# Antibody mutations against a Bacteroidota helix-turn-helix regulator

The target, a helix-turn-helix transcriptional regulator from Bacteroidota: MNDKAYTKWEEMSDKSLLDTIGDFIQSHRLTQNKTQNQVAKDAGISRSTLSLLERGEKVRIDSLIQVLRVLHLLYIMDVFKIQQEISPIEYAKIKKKQRKQASHPKSKNNKKTDVEW

The starting antibody Fv, numbered sequentially along each chain: VH: DVQLQESGPSLVKPSQTLSLTCSVTGDADSLNEISWIRKFPGNRLEYMGYVRRTGLTLYNPSLKSRISITRDTSKNQYYLDLNSVTTEDTATYYCANLEYGYWGQGTLVTVSA VL: DIVLTQSPATLSVTPGNSVSLSCRASQSIDDVVHWYQQKSHESPRLLIKYASTLMSGIPSRFRGRGRGTRFRLSINSVETEDFGMYFCQQDVLGVATFGGGTKLEIK

A model of the two together, with the target as the first chain:
């Protein structure tokens, strides 16, 4: 495996990766000068759940999402977008019609549906 | 269960570096961080800082220029280095996990010529 | 920095009587205060977390209350084993600070 100069993540245990996520959450909360009680309340979770998350313990993934939202860190969701190849036929149609999606595979998919906020 | 124990010299000369070790036994993997706290003569407690098992540190700003807290996960040991000590650094030093309330027994370090 | 001010500095009590110890924060810390007991030649012993949560193994005569900037630790019917130093501690924004302590001594 040679395509990434820094594959440090693959050498780490699941616990170490959870610790990394916990550090990220705690560091951003502290940088924003927010208490655990404030963030937990705004995220709709208990303070103890946030404490577990920050200590690298197991929490539900929706709890993580709720905390990321409160801390304004949802931009990391960009790495979860799936980019799909365009068929030769669709590609020919795009070039003729100059669709917005031709320059950015996810640009059409970038419109947020805010119903789920 | 978890036990913490401090070790190191009991006497350090001014201008030298104070170096202490915290050894963790028992369920060491349950602890996400180790803090260092000192108690001065007269019973005043001062929080010095922590290191998380990832190596991330947080230091009391009053000590930031002189303190280093590190760890060796293979030995379950945590280290405190305090540079350029003076007699005002004479205190009992504790390592602790504040989340669970585990404290070492403390070690008295005297700084004198 | 968040300063914790404990009062009184010394509290003399006859065993069997009840006492209340004060801890005041320089700014709101919600309920993020923890109480310790430290007897001579011993390490601090965590009694209460988050203002009111009694730790396992701590006698029920200990009770904490408070929110915001004012906190109290009560000991109902003080026993001879309760004499020693009591500290409040906060860590609401990362770096912990401790109060100056209250010495509980026999009258």
């Amino acid at each position: 495996m040679n395509d990434k100069a820094y594959t440090k993540w693959e050498e780490m245990s699941d616990k170490s990766l959870l610790d990394t996520i916990g550090d990220f959450i705690q560091s951003h909360r502290l940088t924003q000068n927010k208490t655990q009680n404030q963030v937990a309340k705004d995220a709709g979770i208990s303070r103890s759940t946030l404490s577990l998350l920050e200590r690298g313990e197991k929490v539900r993934i929706d709890s993580l999402i709720q905390v990321l939202r409160v801390l304004h860190l949802l931009y990391i969701m960009d790495v979860f977008k799936i980019q799909q190849e365009i068929s030769p036929i669709e590609y020919a149609k795009i070039k003729k019609k100059q669709r917005k999606q031709a320059s950015h595979p996810k640009s059409k998919n970038n419109k947020k549906t805010d119903v789920e906020w | 269960d978890v036990q913490l124990q401090e070790s190191g010299p009991s006497l350090v000369k001014p201008s030298q570096t104070l170096s202490l070790t915290c050894s963790v036994t028992g369920d060491a993997d349950s602890l996400n961080e180790i803090s260092w706290i000192r108690k001065f003569p007269g019973n005043r407690l001062e929080y010095m800082g922590y290191v998380r098992r990832t190596g991330l540190t947080l230091y009391n700003p009053s000590l930031k220029s002189r303190i280093s807290i590190t760890r060796d996960t293979s030995k379950n040991q945590y280290y405190l280095d305090l540079n350029s000590v003076t007699t005002e650094d004479t205190a009992t030093y504790y390592c602790a996990n504040l989340e669970y309330g585990y404290w070492g027994q403390g070690t008295l370090v005297t700084v004198s010529a | 920095d968040i300063v914790l001010t404990q009062s009184p500095a010394t509290l003399s009590v006859t065993p069997g009587n009840s006492v209340s110890l004060s801890c005041r924060a320089s700014q709101s810390i919600d309920d993020v205060v923890h109480w310790y007991q430290q007897k001579s030649h011993e390490s601090p012993r965590l009694l209460i977390k988050y203002a009111s949560t009694l730790m396992s193994g701590i006698p029920s005569r200990f009770r904490g209350r408070g929110r915001g900037t004012r906190f109290r630790l009560s000991i109902n019917s003080v026993e001879t084993e309760d004499f020693g130093m009591y500290f409040c501690q906060q860590d609401v924004l990362g770096v912990a600070t401790f109060g100056g302590g209250t010495k509980l001594e026999i009258k």

All structures and binding effects here, however plausible, were computed rather than measured.

## The light-chain loops and heavy CDR-H1 and CDR-H2

Trial 1, light V32→E in CDR-L1, was predicted to improve binding. Valine had only grazed target N37, whereas glutamate packed against it and formed a hydrogen bond. The light V92 backbone also gained a bond to target R29. A polar partner probably suited the asparagine's amide better. The mutation was carried forward.

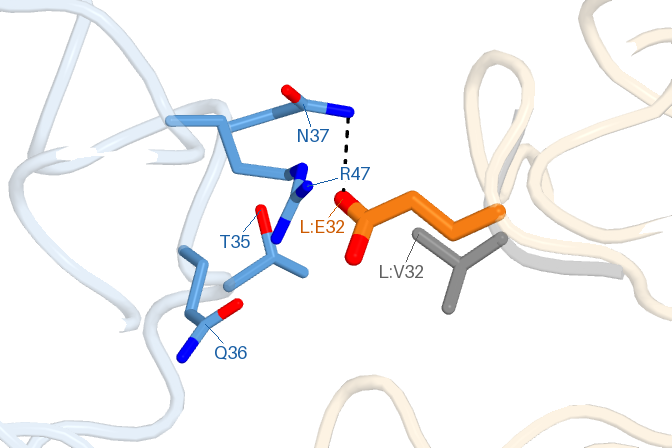
Light V32→E near target N37 and R47, with the old side chain gray, the new one orange and target residues blue. The close-ups each come from a single predicted structure, whose polar contacts are dashed; the description keeps to bonds found in a majority of the models.

Trial 2 paired heavy L56→Y (CDR-H2) with light L93→F (CDR-L3) and left predicted binding about level with the best design so far. Both rings kept the leucines' contacts, with tyrosine adding a hydrogen bond to target S27 and phenylalanine reaching target T35. Heavy R52 lost its bond to target Q26, perhaps offsetting those gains. Neither mutation was kept.

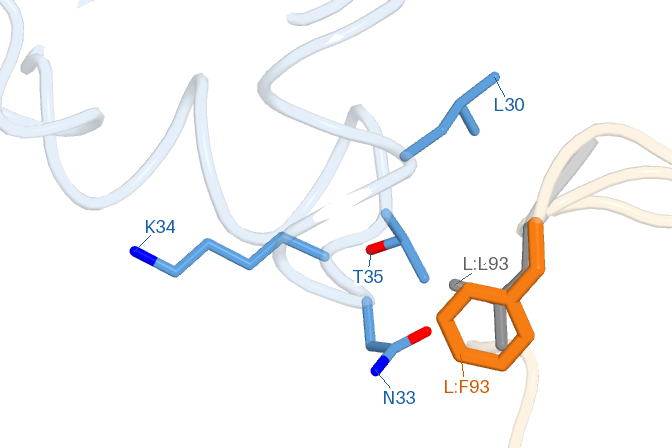
Light L93→F beside target N33, K34 and T35.

In trial 3, heavy D29→E and N32→H, both in CDR-H1, gave a design predicted to bind better. Neither residue at 29 touched the target steadily, and histidine lay against target R55 as asparagine had, so the contacts did not explain the gain. Both mutations were kept.

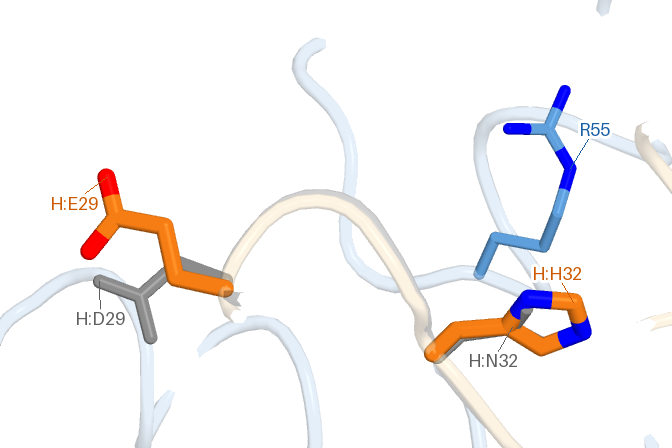
Heavy D29→E and N32→H with target R55.

Heavy T54→R in CDR-H2, trial 4, made no clear difference to predicted binding. Threonine had packed on target D19 and D23 and hydrogen-bonded to D23. The longer arginine lay along target M12, S16 and D19 and bonded to T20 instead, apparently an even trade. Threonine stayed.

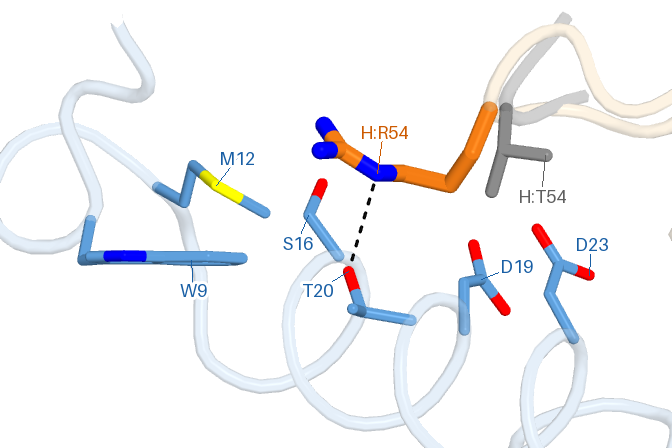
Heavy T54→R among target M12, S16, D19, T20 and D23.

Trial 5, light V92→P in CDR-L3, was predicted to impair binding. Proline retained the backbone bond to target R29 and the packing on T35, and light E32 even gained a bond to T35. The contacts offered no explanation, though proline's rigid ring may have strained the loop. It was discarded.

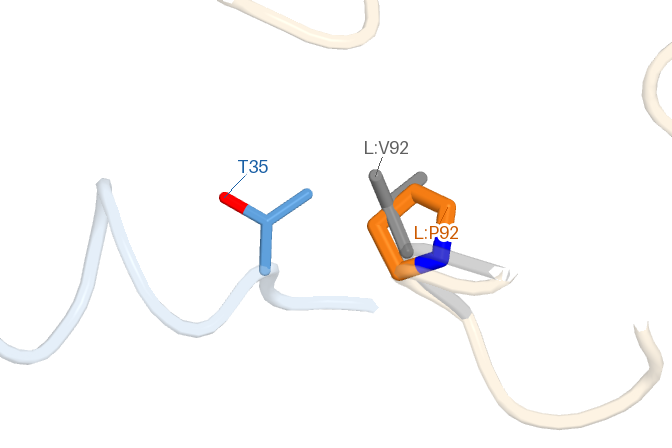
Light V92→P next to target T35.

## Around target Q26, N37, R47 and R55

Trial 6 combined heavy Y50→F and L56→Q in CDR-H2 with light Y50→R in CDR-L2, and was predicted to bind far worse. Lacking a hydroxyl, phenylalanine lost the hydrogen bond to target Q26, while glutamine still packed on D23. Light R50 replaced a bond to target R47 with a potentially repulsive neighboring positive charge, although light E32 gained a salt bridge there. Bonds from heavy R53 and Y100 to target R55, and from light D31 to N37, also vanished. The set was dropped, with no single mutation clearly responsible.

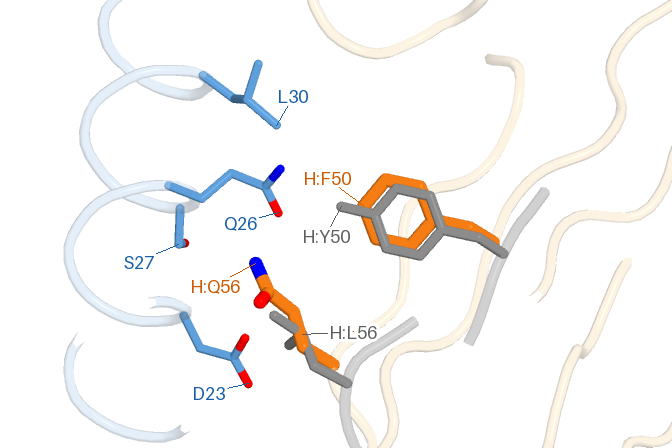
Heavy Y50→F and L56→Q near target D23, Q26 and S27.

Light Y50→Q with L93→P, trial 7, was predicted to impair binding severely. Glutamine preserved tyrosine's contacts with target R47, but proline touched only N33 where leucine had also covered K34. Light E32 gained a salt bridge to R47 while losing its packing on N37 and its bond to that residue's backbone, and light V92 lost its bond to R29. Proline may have reshaped CDR-L3, though it was not tested alone. Both were rejected.

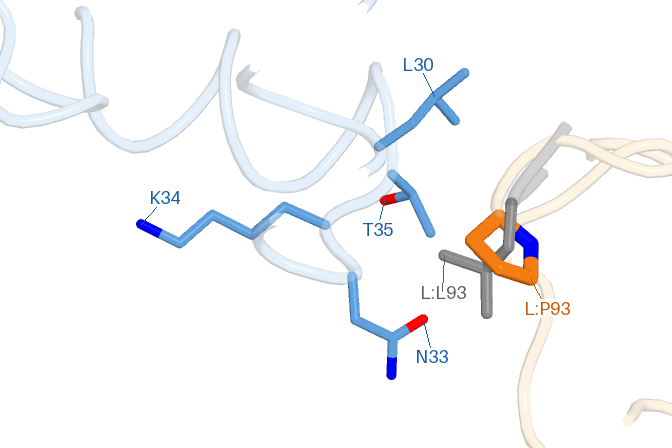
Light L93→P beside target N33 and K34.

For trial 8, heavy R53→T (CDR-H2), heavy E99→D (CDR-H3) and light E32→Q, the prediction was much worse binding. Threonine hydrogen-bonded to target D19 but gave up arginine's salt bridge there and its bond to the R55 backbone. The shorter aspartate lost the salt bridge to target R55, and glutamine merely brushed N37. Lost charge pairing was a plausible cause, and none was kept.

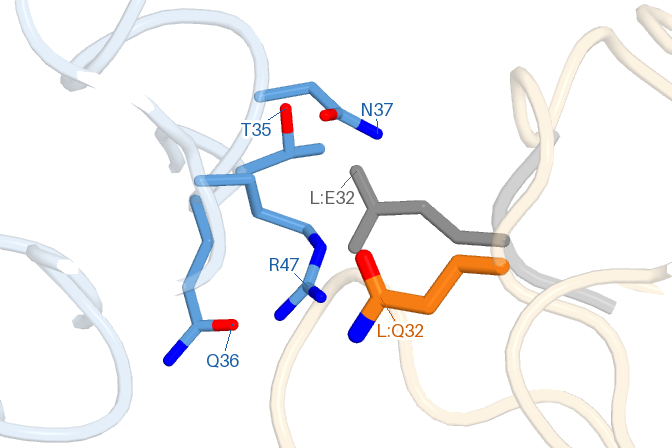
Light E32→Q near target Q36, N37 and R47.

Trial 9 introduced heavy Y100→F (CDR-H3), light D31→Y (CDR-L1) and light L93→N, and was predicted to bind worse. Phenylalanine could not keep tyrosine's hydrogen bond to target R55. Light Y31 still bonded to target N37 and now packed on it, possibly crowding light E32, which lost contacts there. The polar asparagine gave up leucine's packing on target N33 and K34. All were set aside.

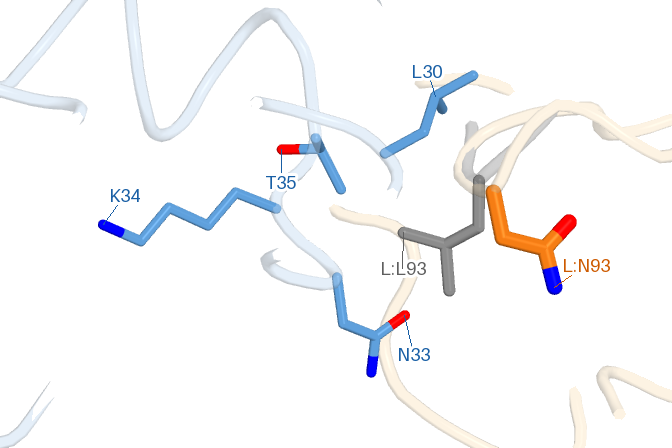
Light L93→N near target L30, N33 and K34.

In trial 10, heavy H32→N, light Y50→L and light L93→W were predicted to impair binding heavily. The restored asparagine still lay against target R55, and tryptophan extended its packing to T35, but leucine could not hydrogen-bond to R47. As in trial 6, heavy R53 and Y100 lost bonds to R55, and light D31 to N37. Extra bulk apparently could not make up for the missing polar contacts, and the set was dropped.

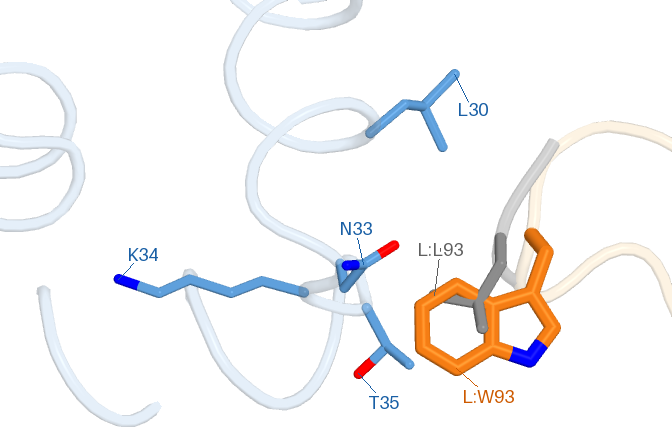
Light L93→W against target N33, K34 and T35.

## Heavy CDR-H2 along the target helix

Trial 11, heavy T54→R with L56→W, was predicted to bind about as well as the best design so far. Arginine made the same trade as in trial 4, now also approaching the like-charged target K8. Tryptophan rested on target S27 instead of D23, so contact shifted without evident benefit. The pair was not adopted.

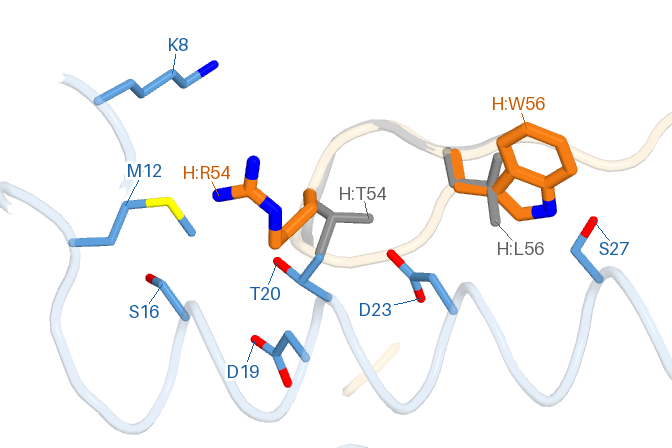
Heavy T54→R and L56→W near target K8, D19, T20 and S27.

Trial 12 used heavy Y50→R, T54→R and L56→W together and was predicted to bind better. R50 hydrogen-bonded to target Q26 as tyrosine had, R54 again reached T20, and W56 now spread across D23, Q26 and S27. Only Y50→R separated this design from trial 11, so it made the difference in this combination, perhaps by letting tryptophan settle or by adding positive charge near the acidic D23. All were carried forward.

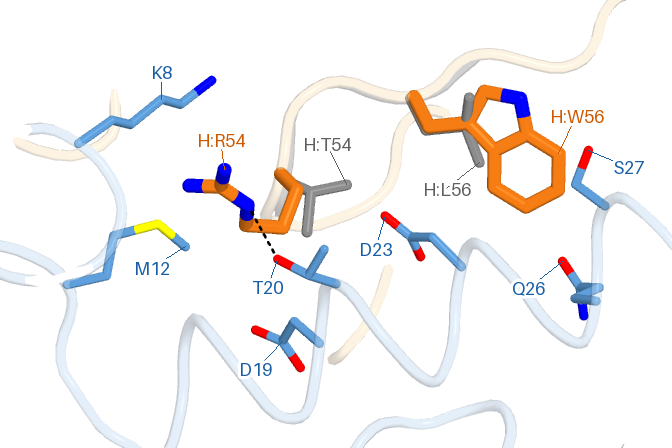
Heavy T54→R and L56→W along target D19, T20, D23, Q26 and S27.

With heavy R54→Q, light D30→R (CDR-L1) and light V92→E, trial 13 was predicted to impair binding. Glutamine kept the bond to target T20 but no longer reached M12 or S16. Light R30 lost aspartate's hold on target N37 and sat near the positive K41, a likely repulsion. E92 still packed on target T35 but lacked the backbone bond to R29, and light E32 and L93 also shed contacts. None was retained.

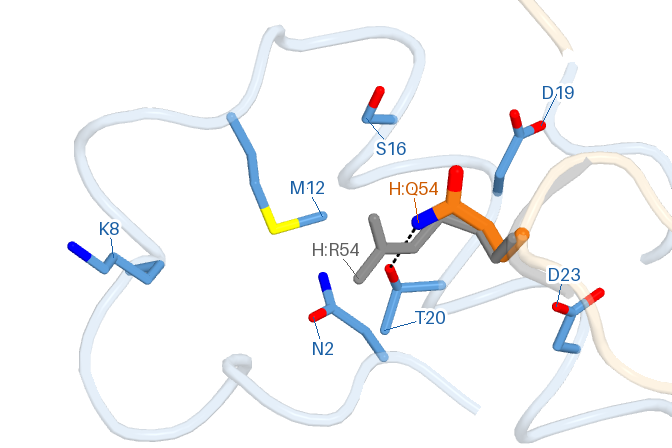
Heavy R54→Q near target M12, S16, D19 and T20.

## Side chains facing target N37, R47, R55 and the helix

Light E32→S and Y50→S, trial 14, left predicted binding essentially unchanged. S32 kept a hydrogen bond to target N37 without glutamate's packing, S50 hardly reached R47, and light D31 lost its bond to N37. The contacts did not explain this tolerance, but neither the charge nor the ring seemed indispensable when both became small and polar. The serines were not adopted.

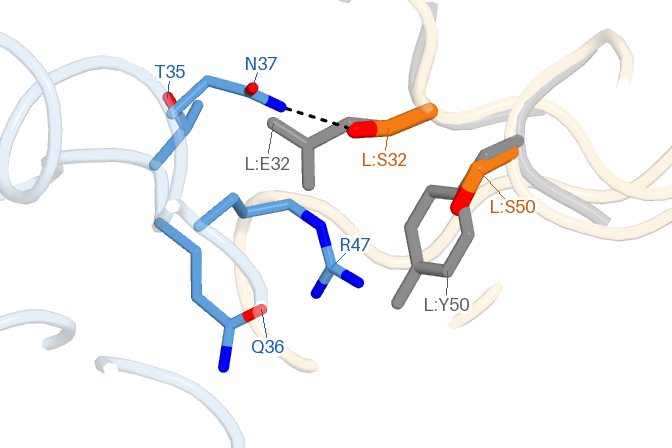
Light E32→S and Y50→S facing target N37 and R47.

Trial 15, heavy H32→T, was also predicted to bind about the same. Threonine packed on target R55 as histidine had, suggesting that no ring was required, although heavy R53 lost its packing on D19. Histidine stayed.

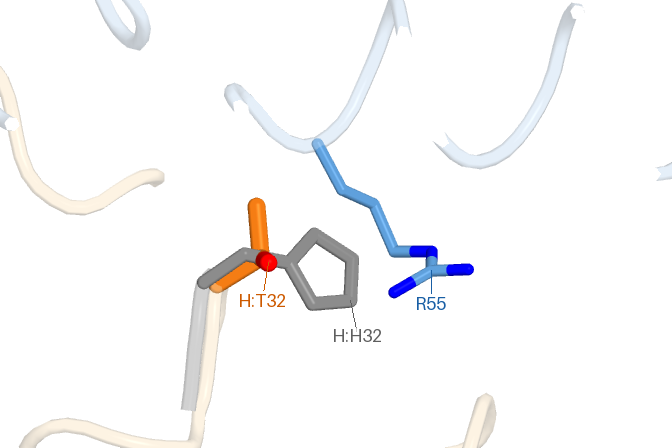
Heavy H32→T beside target R55.

Heavy R54→K in trial 16 had little predicted effect on binding. Lysine hydrogen-bonded to target S16 rather than T20 and packed on D19 and T20, losing M12. This stretch of helix seemed to accept several polar arrangements, and arginine remained.

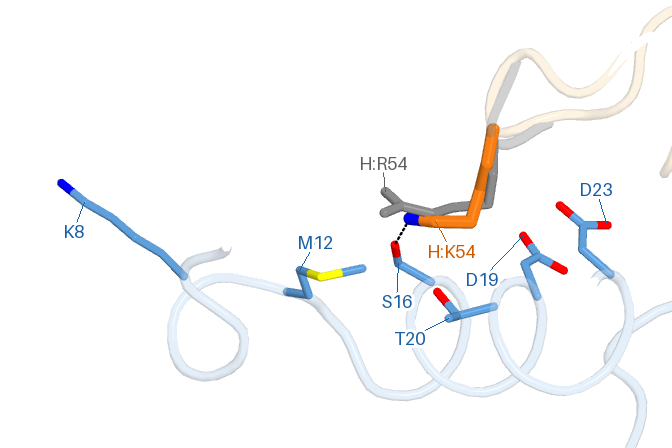
Heavy R54→K among target M12, S16, D19 and T20.

Trial 17 combined heavy H32→I, heavy W56→R and light L93→I, and was predicted to bind far worse. The original residues had packed on target R55, the D23–S27 patch and N33–K34, respectively. The new complex could not be placed reliably, so neither its contacts nor the responsible mutation could be identified. It was discarded.

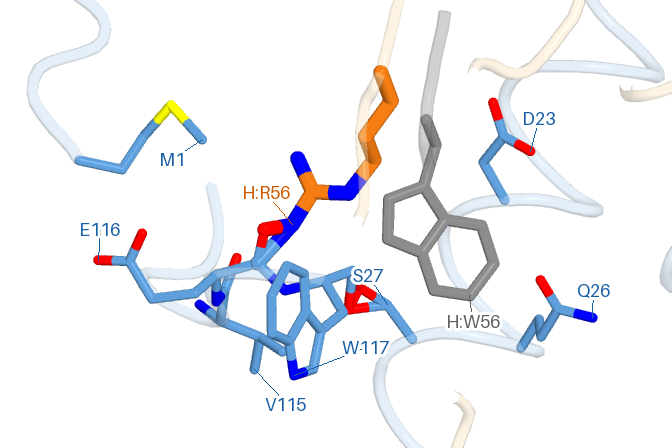
Heavy W56→R in an uncertain pose, with target D23, Q26 and S27.

## The interface as a whole

The overall best came from trial 12 and was predicted to bind far better than the start. It carried light V32→E and heavy D29→E, N32→H, Y50→R, T54→R and L56→W.

Its sequence: VH: DVQLQESGPSLVKPSQTLSLTCSVTGDAESLHEISWIRKFPGNRLEYMGRVRRRGWTLYNPSLKSRISITRDTSKNQYYLDLNSVTTEDTATYYCANLEYGYWGQGTLVTVSA VL: DIVLTQSPATLSVTPGNSVSLSCRASQSIDDEVHWYQQKSHESPRLLIKYASTLMSGIPSRFRGRGRGTRFRLSINSVETEDFGMYFCQQDVLGVATFGGGTKLEIK

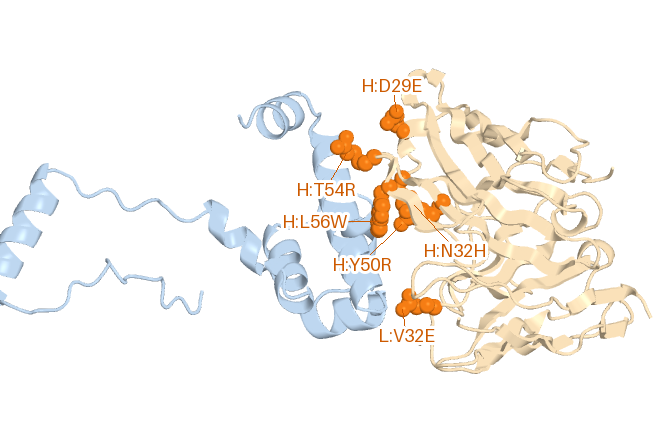
The final complex, with the target pale blue, the antibody pale orange and side chains that differ from the start as orange spheres.

The predictions favored a basic heavy CDR-H2 against the target's acidic helix face, with R52 pairing with D23 and R53 with D19. Heavy R50, bonding to target Q26, helped in combination with R54 and a broad W56, a pair that brought no gain without it. At target R55, the favored designs kept the long acidic heavy E99 and the hydroxyl of heavy Y100. Heavy 54 accepted arginine or lysine, and heavy 32 histidine or threonine.

On the light chain, the predictions favored hydrogen-bonding side chains at 30–32 around target N37, tyrosine at 50 against R47, and hydrophobic V92 and L93 on N33–T35. Serines at 32 and 50 were tolerated together. They argued against proline at light 92 and, less certainly because these changes came in groups, against proline at light 93, positive charges near target K41 or R47, and removal of the salt bridges to D19 and R55.